Editing a minibinder against Listeria fructose-6-phosphate aldolase 1

The surface this binder covered on fructose-6-phosphate aldolase 1 from Listeria was made of two helices and the loops that follow them. A leucine, a tryptophan and a phenylalanine offered nonpolar surface, while several glutamates and a pair of asparagines offered partners for salt bridges and hydrogen bonds. The binder was a two-helix protein of 65 residues. The structures and outcomes here are all predictions, with no measured affinities behind them.

The target sequence: MFLDTGKLEEIKKALQFPFFEGVTTNPTILLKENKPRNTHIANIPAKVVFVQAAGLTEEEIWEDVLRIQAIEPAEGTVIGLKIPAHEAGIKVIAKVRANFPNEIILATAIFSSEQGYIAALSGADYLAPYYNRMEVSGLDAAKTIEELRYVLDLQGLEDVKIMGASFKNSRQIMQALASGADTVTIGYDLFLQMMNKPLALESIEKFNEHQAALPK

The starting binder: MSERRRREIEALYNVLQKYLRRLARLLESGKASPEEIIDAINQIIAVLENIKEVIEEEIEEERRR

The two are predicted to dock like this:
Amino acid sequence: MFLDTGKLEEIKKALQFPFFEGVTTNPTILLKENKPRNTHIANIPAKVVFVQAAGLTEEEIWEDVLRIQAIEPAEGTVIGLKIPAHEAGIKVIAKVRANFPNEIILATAIFSSEQGYIAALSGADYLAPYYNRMEVSGLDAAKTIEELRYVLDLQGLEDVKIMGASFKNSRQIMQALASGADTVTIGYDLFLQMMNKPLALESIEKFNEHQAALPK
Amino acid sequence: MSERRRREIEALYNVLQKYLRRLARLLESGKASPEEIIDAINQIIAVLENIKEVIEEEIEEERRR
């Protein structure tokens, strides 16, 4: 699974768990860090760090991809390219795949199964449907993911991974996974909430009280 | 050369420098596999081909004038 943050403190804490594969970022998250993007990204100690390419046009997005590719990452870290999956972004994904076949590409801002399918055909390795953003817009996010996974498998694109994104709560995370997402990217606070359920903490406290009260 | 093409070549040059530094580190480590070294070389070749393509587009555009 992936951590959606720009905070080095959160990244270091999350990487103590063996199941985090990397970090996803975006301009909104990075703005909170008040550092130049490329300098901040260079200090992130993860296996993979996804950086979002910015731009209004295909040419601007392509130029920003090149700037991201030029980042010298922390030792052992690979930079992944996060590219929006609209027309201009799809053209850039295809161009990156054609010119740099070993780059790791995450197509993002996906709101339909057909959008995800086109991104996969263009050469993306990961597809990021925006779960909560679909739900608040009246779209069926779980069904979208289910259809996308089914189409990818039937079309011989089994190696393309669905990375669920945009979650309001852990129920949405579990629904994305149950619907066929291969992984998720989540915020640090939501990750903690998935483990530290109030009922679990209450039960644990009671057991520890009883253990302390056992006869010596 | 157009401003757009100048910016693109500058960006490609920065990518080239990163990939050259990677190749240098792999060669200096003494631990890199032949496959890793070839992958690093192929990255460098891809960048050089992109720079060449941008320059070829400029030459073609100038011939039309």

The binder's first helix ran along the target from E59 to E72, and its second lay against the stretch around target N99, F100 and N102. A script chose the edits, all in the binder. Each trial was built on and compared with the best design so far, called the reference, which was initially the starting binder.

Trial 1 combined N14->W, D39->F and V47->E. N14 had grazed target A70, D39 had hydrogen bonded to target N102, and V47 had rested against target F100. The variant ranked far lower. It could not be placed reliably on the target, so its contacts were unknown. Putting a charge beside the F100 ring may have hurt, as may losing the bond to N102.

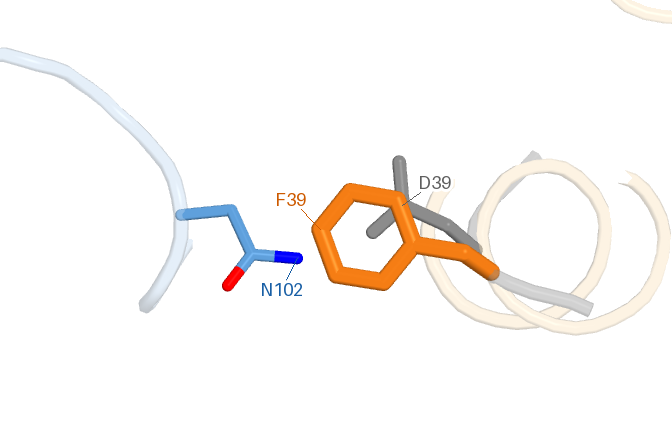
D39->F near target N102, overlaid on the reference pose, with the old side chain in gray, the new one in orange and the target in blue. Only one of the repeated predictions is pictured each time, with dashes for its possible hydrogen bonds; the discussion ignores those that don't recur across predictions.

Trial 2 made R4->M, R25->N and E53->D. R4 had leaned on target E59, R25 had formed a salt bridge with target E72, and E53 had just reached target N99. The calculation disfavored the set and gave no dependable pose. Removing two arginines that faced glutamates plausibly weakened the charge match.

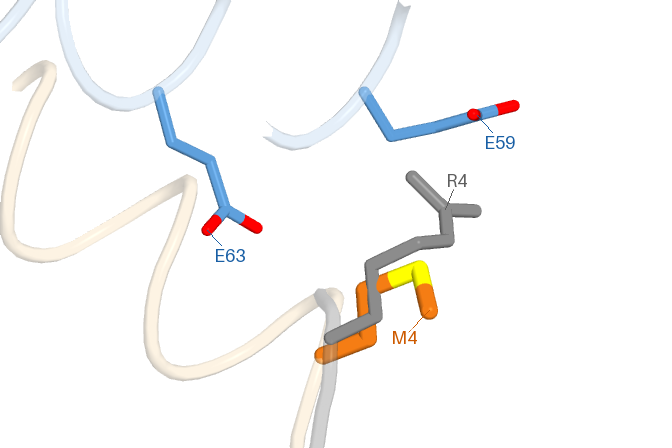
R4->M with target E59 and E63.

In trial 3, the edits were K18->L, Y19->F, R21->I and N50->F. K18 had hydrogen bonded to the target backbone at Q69 and I71, Y19 to target E103 and N50 to target N99, while R21 had paired with target E72. This design fell far below the reference, and its position on the target was uncertain. None of the new, nonpolar side chains could make those bonds, which probably mattered.

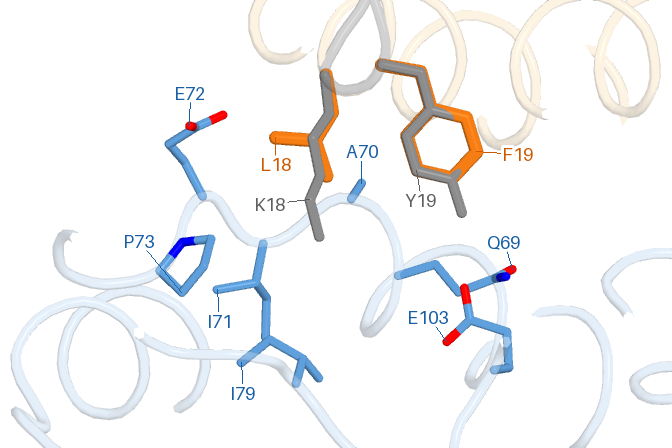
K18->L and Y19->F overlaid on the reference pose, with target residues including Q69, I71, E72 and E103.

Trial 4 brought L12->I, D39->L and A46->L, at positions that had touched target L66, N102 and F100, respectively. It was strongly disfavored, and no trustworthy complex emerged. Leucine may have been too bulky for the alanine's space, though the reshaped side chain at 12 or the loss of aspartate could also have been responsible.

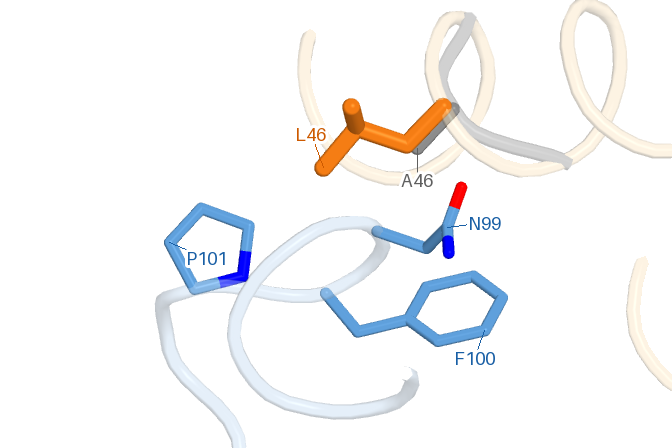
A46->L overlaid on the reference pose, beside target N99, F100 and P101.

Trial 5 introduced R7->A, E8->K and N50->R. R7 had made a salt bridge with target E63, and E8 and N50 had hydrogen bonded to target W62 and N99. The result ranked much lower, without a settled pose. The binder had become more positive overall, which suggests that the placement of charges mattered more than their sum.

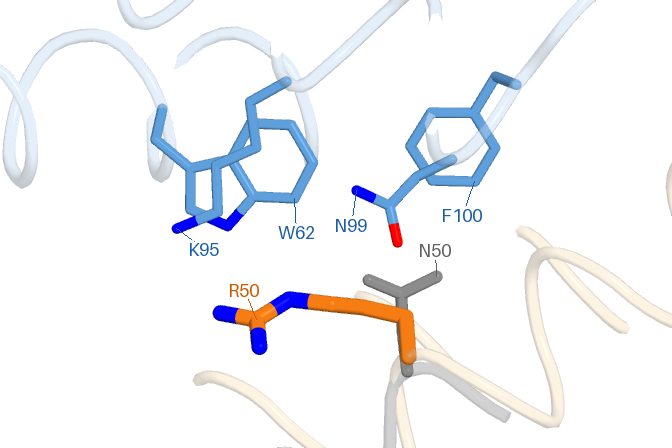
N50->R among target W62, K95, N99 and F100.

Trial 6 grouped L12->Y, Y19->V, A46->I and N50->F. The old residues had met target L66, E103, F100 and N99, in that order. The calculation heavily disfavored the variant and left its placement unresolved. Three of the edits added bulk at existing contacts, so crowding was one possible cause.

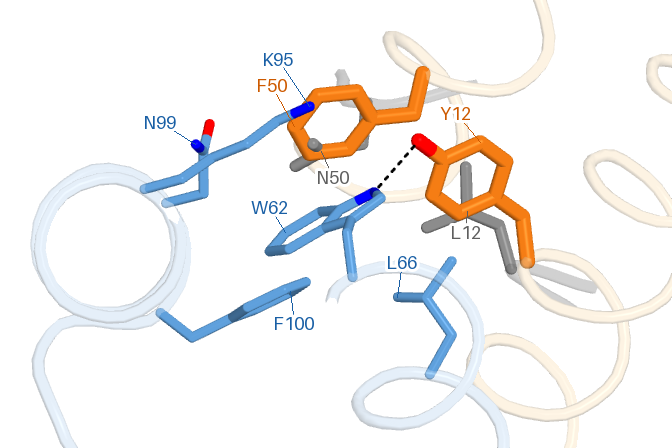
N50->F and L12->Y with target W62, L66, K95, N99 and F100.

Trial 7 made R4->K, I9->L and A11->L. R4 had lain against target E59 and A11 against target L66, while I9 had no lasting contact. The design ranked far higher, and all three edits entered the reference. L11 now touched both E63 and L66 on the target, and K4 formed a salt bridge with target E59. The binder's unchanged R7 also paired with E59 and settled against E63, while L9 stayed out of the interface. Leucine at 11 probably filled space that alanine had left open, but its share could not be separated from those of the other edits.

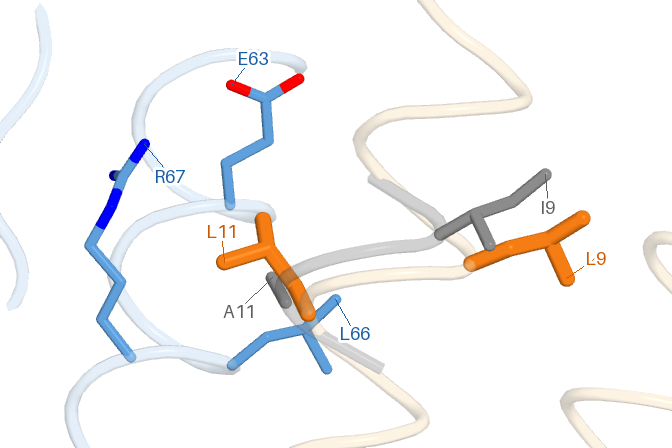
A11->L and I9->L with target E63, L66 and R67.

Trial 8 paired R7->E with E8->D. R7 had bridged target E59 and E63, and E8 had accepted a hydrogen bond from target W62. The ranking dropped steeply. Those bonds were gone, and both new carboxylates sat close to target E63, so repulsion had likely replaced attraction.

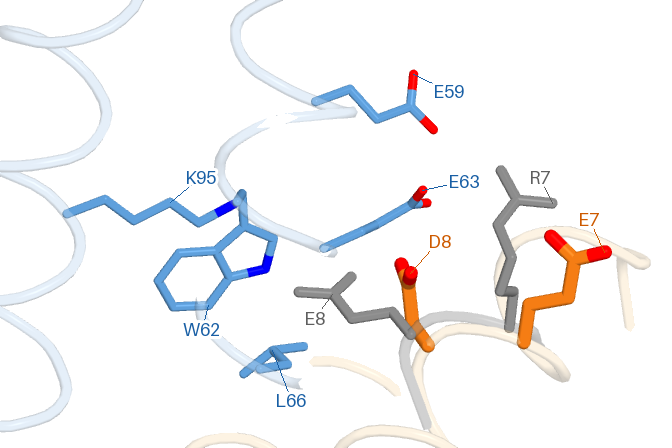
E8->D and R7->E with target E59, W62, E63, L66 and K95.

Trial 9 tested K4->M and R7->Y, where both old residues had made salt bridges with target E59, and R7 another with target E63. It ranked lower. M4 still touched E59, and Y7 lay against E63 and hydrogen bonded to target R67. Contact was preserved, but a neutral hydrogen bond apparently did not repay the lost charge pairs.

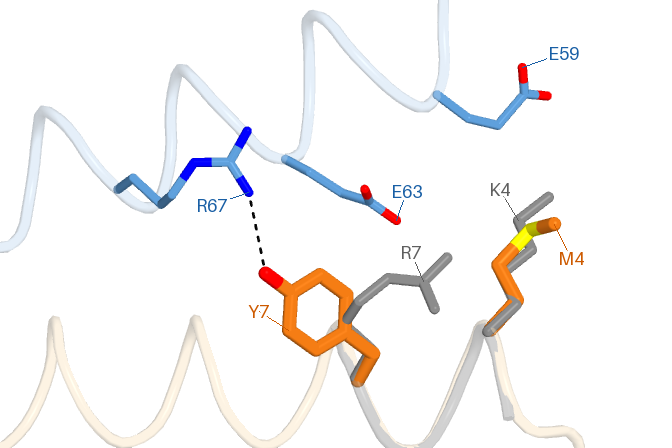
R7->Y and K4->M beside target E59, E63 and R67.

In trial 10, N14->D changed a residue that had skimmed target A70, and A46->G changed one that had rested on target F100. The pair was disfavored. D14 remained a marginal contact, G46 only brushed target N99 and F100, and binder N50 lost its hydrogen bond to N99. Glycine removes a methyl group and makes a helix more flexible, and either effect could have loosened this region.

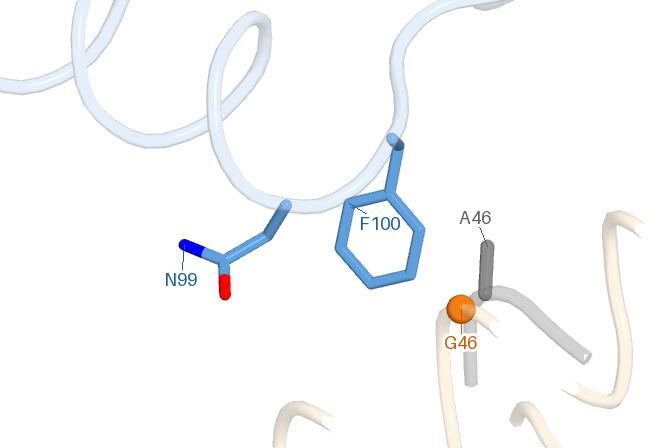
A46->G next to target N99 and F100.

Trial 11 made Q43->R and E53->K on the second helix. Q43 had had no consistent partner, and E53 had only grazed target N99. The calculation favored the variant, which became the reference. R43 lay against target N102, hydrogen bonded to its backbone and formed a salt bridge with target E103. K53 hydrogen bonded to N99. These long side chains seem to have reached polar groups that their predecessors had left unused, and either or both may have supplied the gain.

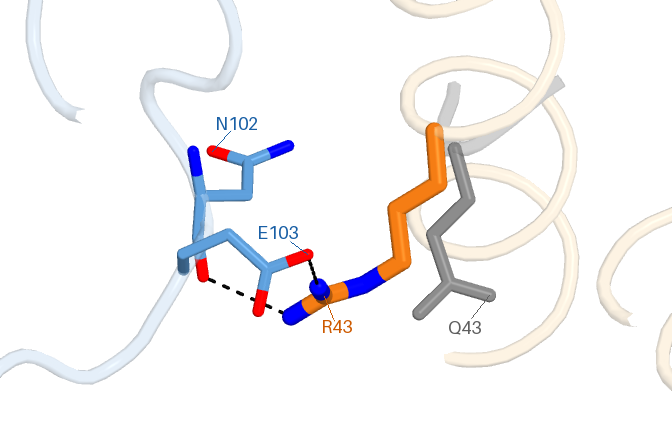
Q43->R with target N102 and E103.

Trial 12 combined E8->Q, L11->P, N50->Y and K53->R. E8 had bonded to target W62, and L11 by now touched target E63, L66 and R67. N50 and K53 had both bonded to target N99. The design ranked far lower. Q8 traded its bond for contact with L66, P11 lost E63, and R53 kept the bond to N99. Y50 hydrogen bonded to W62 and spread across target L66, N99 and F100, while binder V15 lost touch with L66. Proline may have distorted the first helix, or the tyrosine may have crowded the interface despite its broad contact.

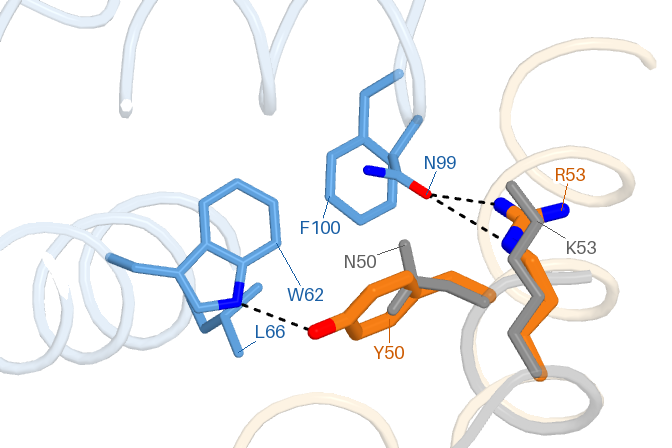
N50->Y and K53->R with target W62, L66, N99 and F100.

Trial 13 introduced E8->W, K18->L and R21->N. E8 had bonded to target W62, K18 to the target backbone at Q69 and I71, and R21 to target E72. It was disfavored by a wide margin. W8 touched target E59, W62 and E63 and hydrogen bonded to E63. L18 rested on target A70 and E72 without the backbone bonds, N21 found no steady partner, and binder R7 lost its bridge to E59. The added bulk seems to have been a poor exchange for specific polar bonds.

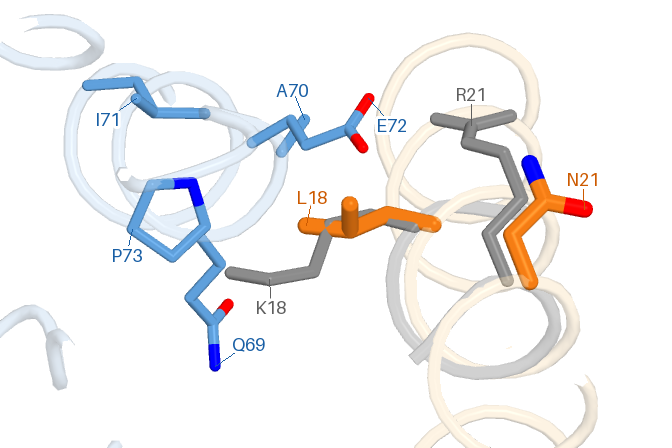
K18->L and R21->N along target Q69 through P73.

Trial 14 made L11->Y and K53->S. L11 had sat against target E63, L66 and R67, and K53 had bonded to target N99. The variant landed far below the reference. Y11 kept those neighbors and added a hydrogen bond to R67, but S53 lost contact, and binder R7 no longer lay snugly against E63. The ring may have displaced R7, and serine was probably too short to reach N99.

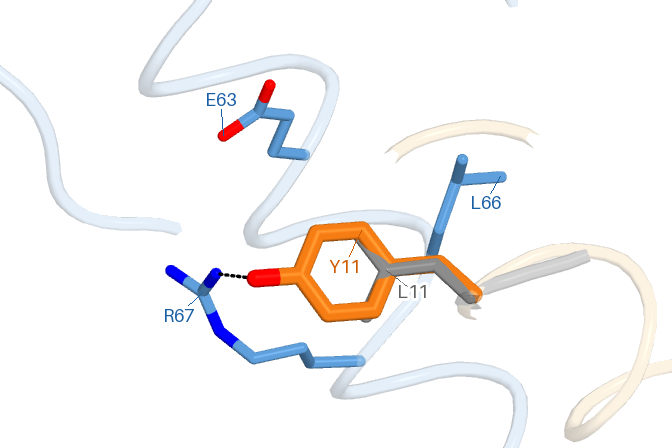
L11->Y with target E63, L66 and R67.

Trial 15 brought L26->Q, A46->N, N50->A and I51->M. A46 and N50 had both touched target F100, and N50 had also hydrogen bonded to target N99. L26 and I51 had no regular target contact. This design ranked higher, and all four edits were carried forward. N46 and A50 both rested on F100, while Q26 and M51 remained off the interface. The bond from position 50 to N99 disappeared, as did the one from binder Y19 to target E103, so the contacts did not explain the gain. A small residue may suit position 50, since every variant with a bulky one had ranked far lower, though always alongside other edits.

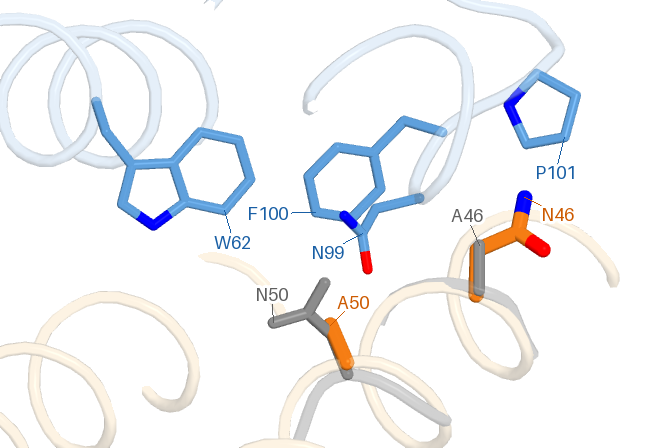
N50->A and A46->N with target W62, N99, F100 and P101.

Trial 16 tested R6->Q and P34->V, neither at a position in steady contact with the target. The ranking was essentially unchanged, and the reference stayed. The new residues found no partners either, which likely explains the indifference.

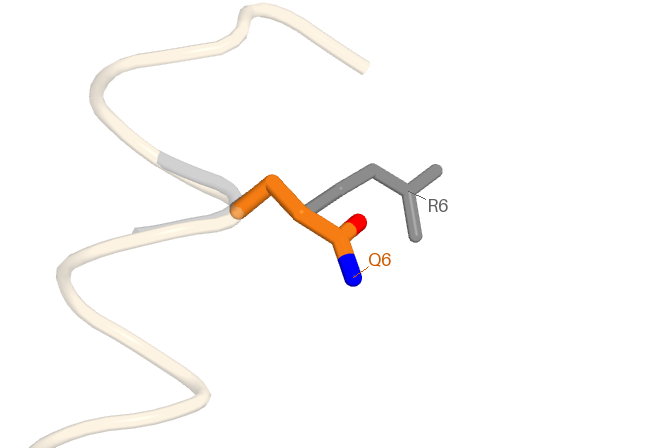
R6->Q, with no target residue near enough to draw.

In trial 17, Q17->M and A24->K changed two first-helix residues that had lacked stable target contacts. The variant came out about level and was not adopted. Neither replacement engaged the target. The bond from binder Y19 to target E103 returned, suggesting that it counted for little in this setting.

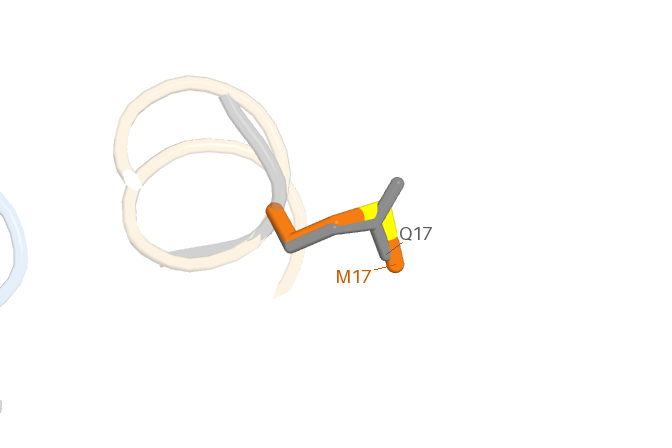
Q17->M, with no target residue within drawing range.

Trial 18 made E10->N, I38->E and E61->D, at positions with no persistent target partner. It was neither favored nor disfavored, so the reference was kept. The new side chains stayed out of the interface, and binder A50 lost its contact with target F100 at no evident cost.

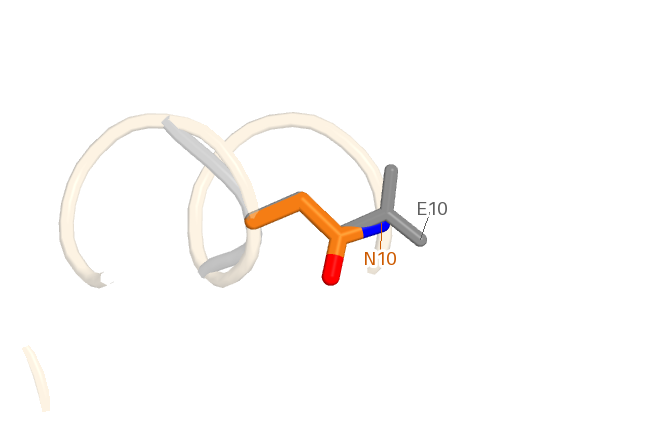
E10->N, with no target residue close enough to show.

The best design overall came from trial 15 and ranked far higher than the start, with a confidently predicted interface. It carried R4->K, I9->L and A11->L from trial 7, Q43->R and E53->K from trial 11, and L26->Q, A46->N, N50->A and I51->M from trial 15.

The final binder: MSEKRRRELELLYNVLQKYLRRLARQLESGKASPEEIIDAINRIINVLEAMKKVIEEEIEEERRR

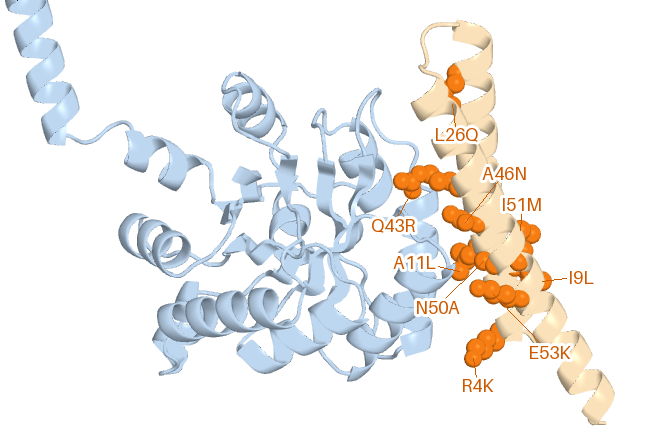
The final complex, with the target in pale blue, the binder in pale orange and the side chains that differ from the start as orange spheres.

Because every trial bundled edits, the preferences of single positions remain inferences. On the first helix, the predictions favored a nonpolar middle with positive charges on either side. Binder L11, L12 and V15 covered target L66. Binder K4 and R7 faced target E59 and E63, and binder R21 and R25 paired with target E72. Glutamate at binder position 8 bonded to target W62 and K95, and lysine at 18 held the target backbone at Q69 and I71. On the second helix, the predictions favored long, positive hydrogen bond donors at 43, reaching target N102 and E103, and at 53, reaching target N99. Between them, compact residues at 46 and 50 lay against target F100.

The predictions disfavored designs that put an acid at binder position 7, stripped the first helix of its positive contacts, or placed proline or tyrosine at 11. The same held for designs with glycine or a large aliphatic residue at 46, or an aromatic residue or arginine at 50. What they favored on this surface was modest packing over target L66 and F100, surrounded by charged side chains that each had a partner within reach.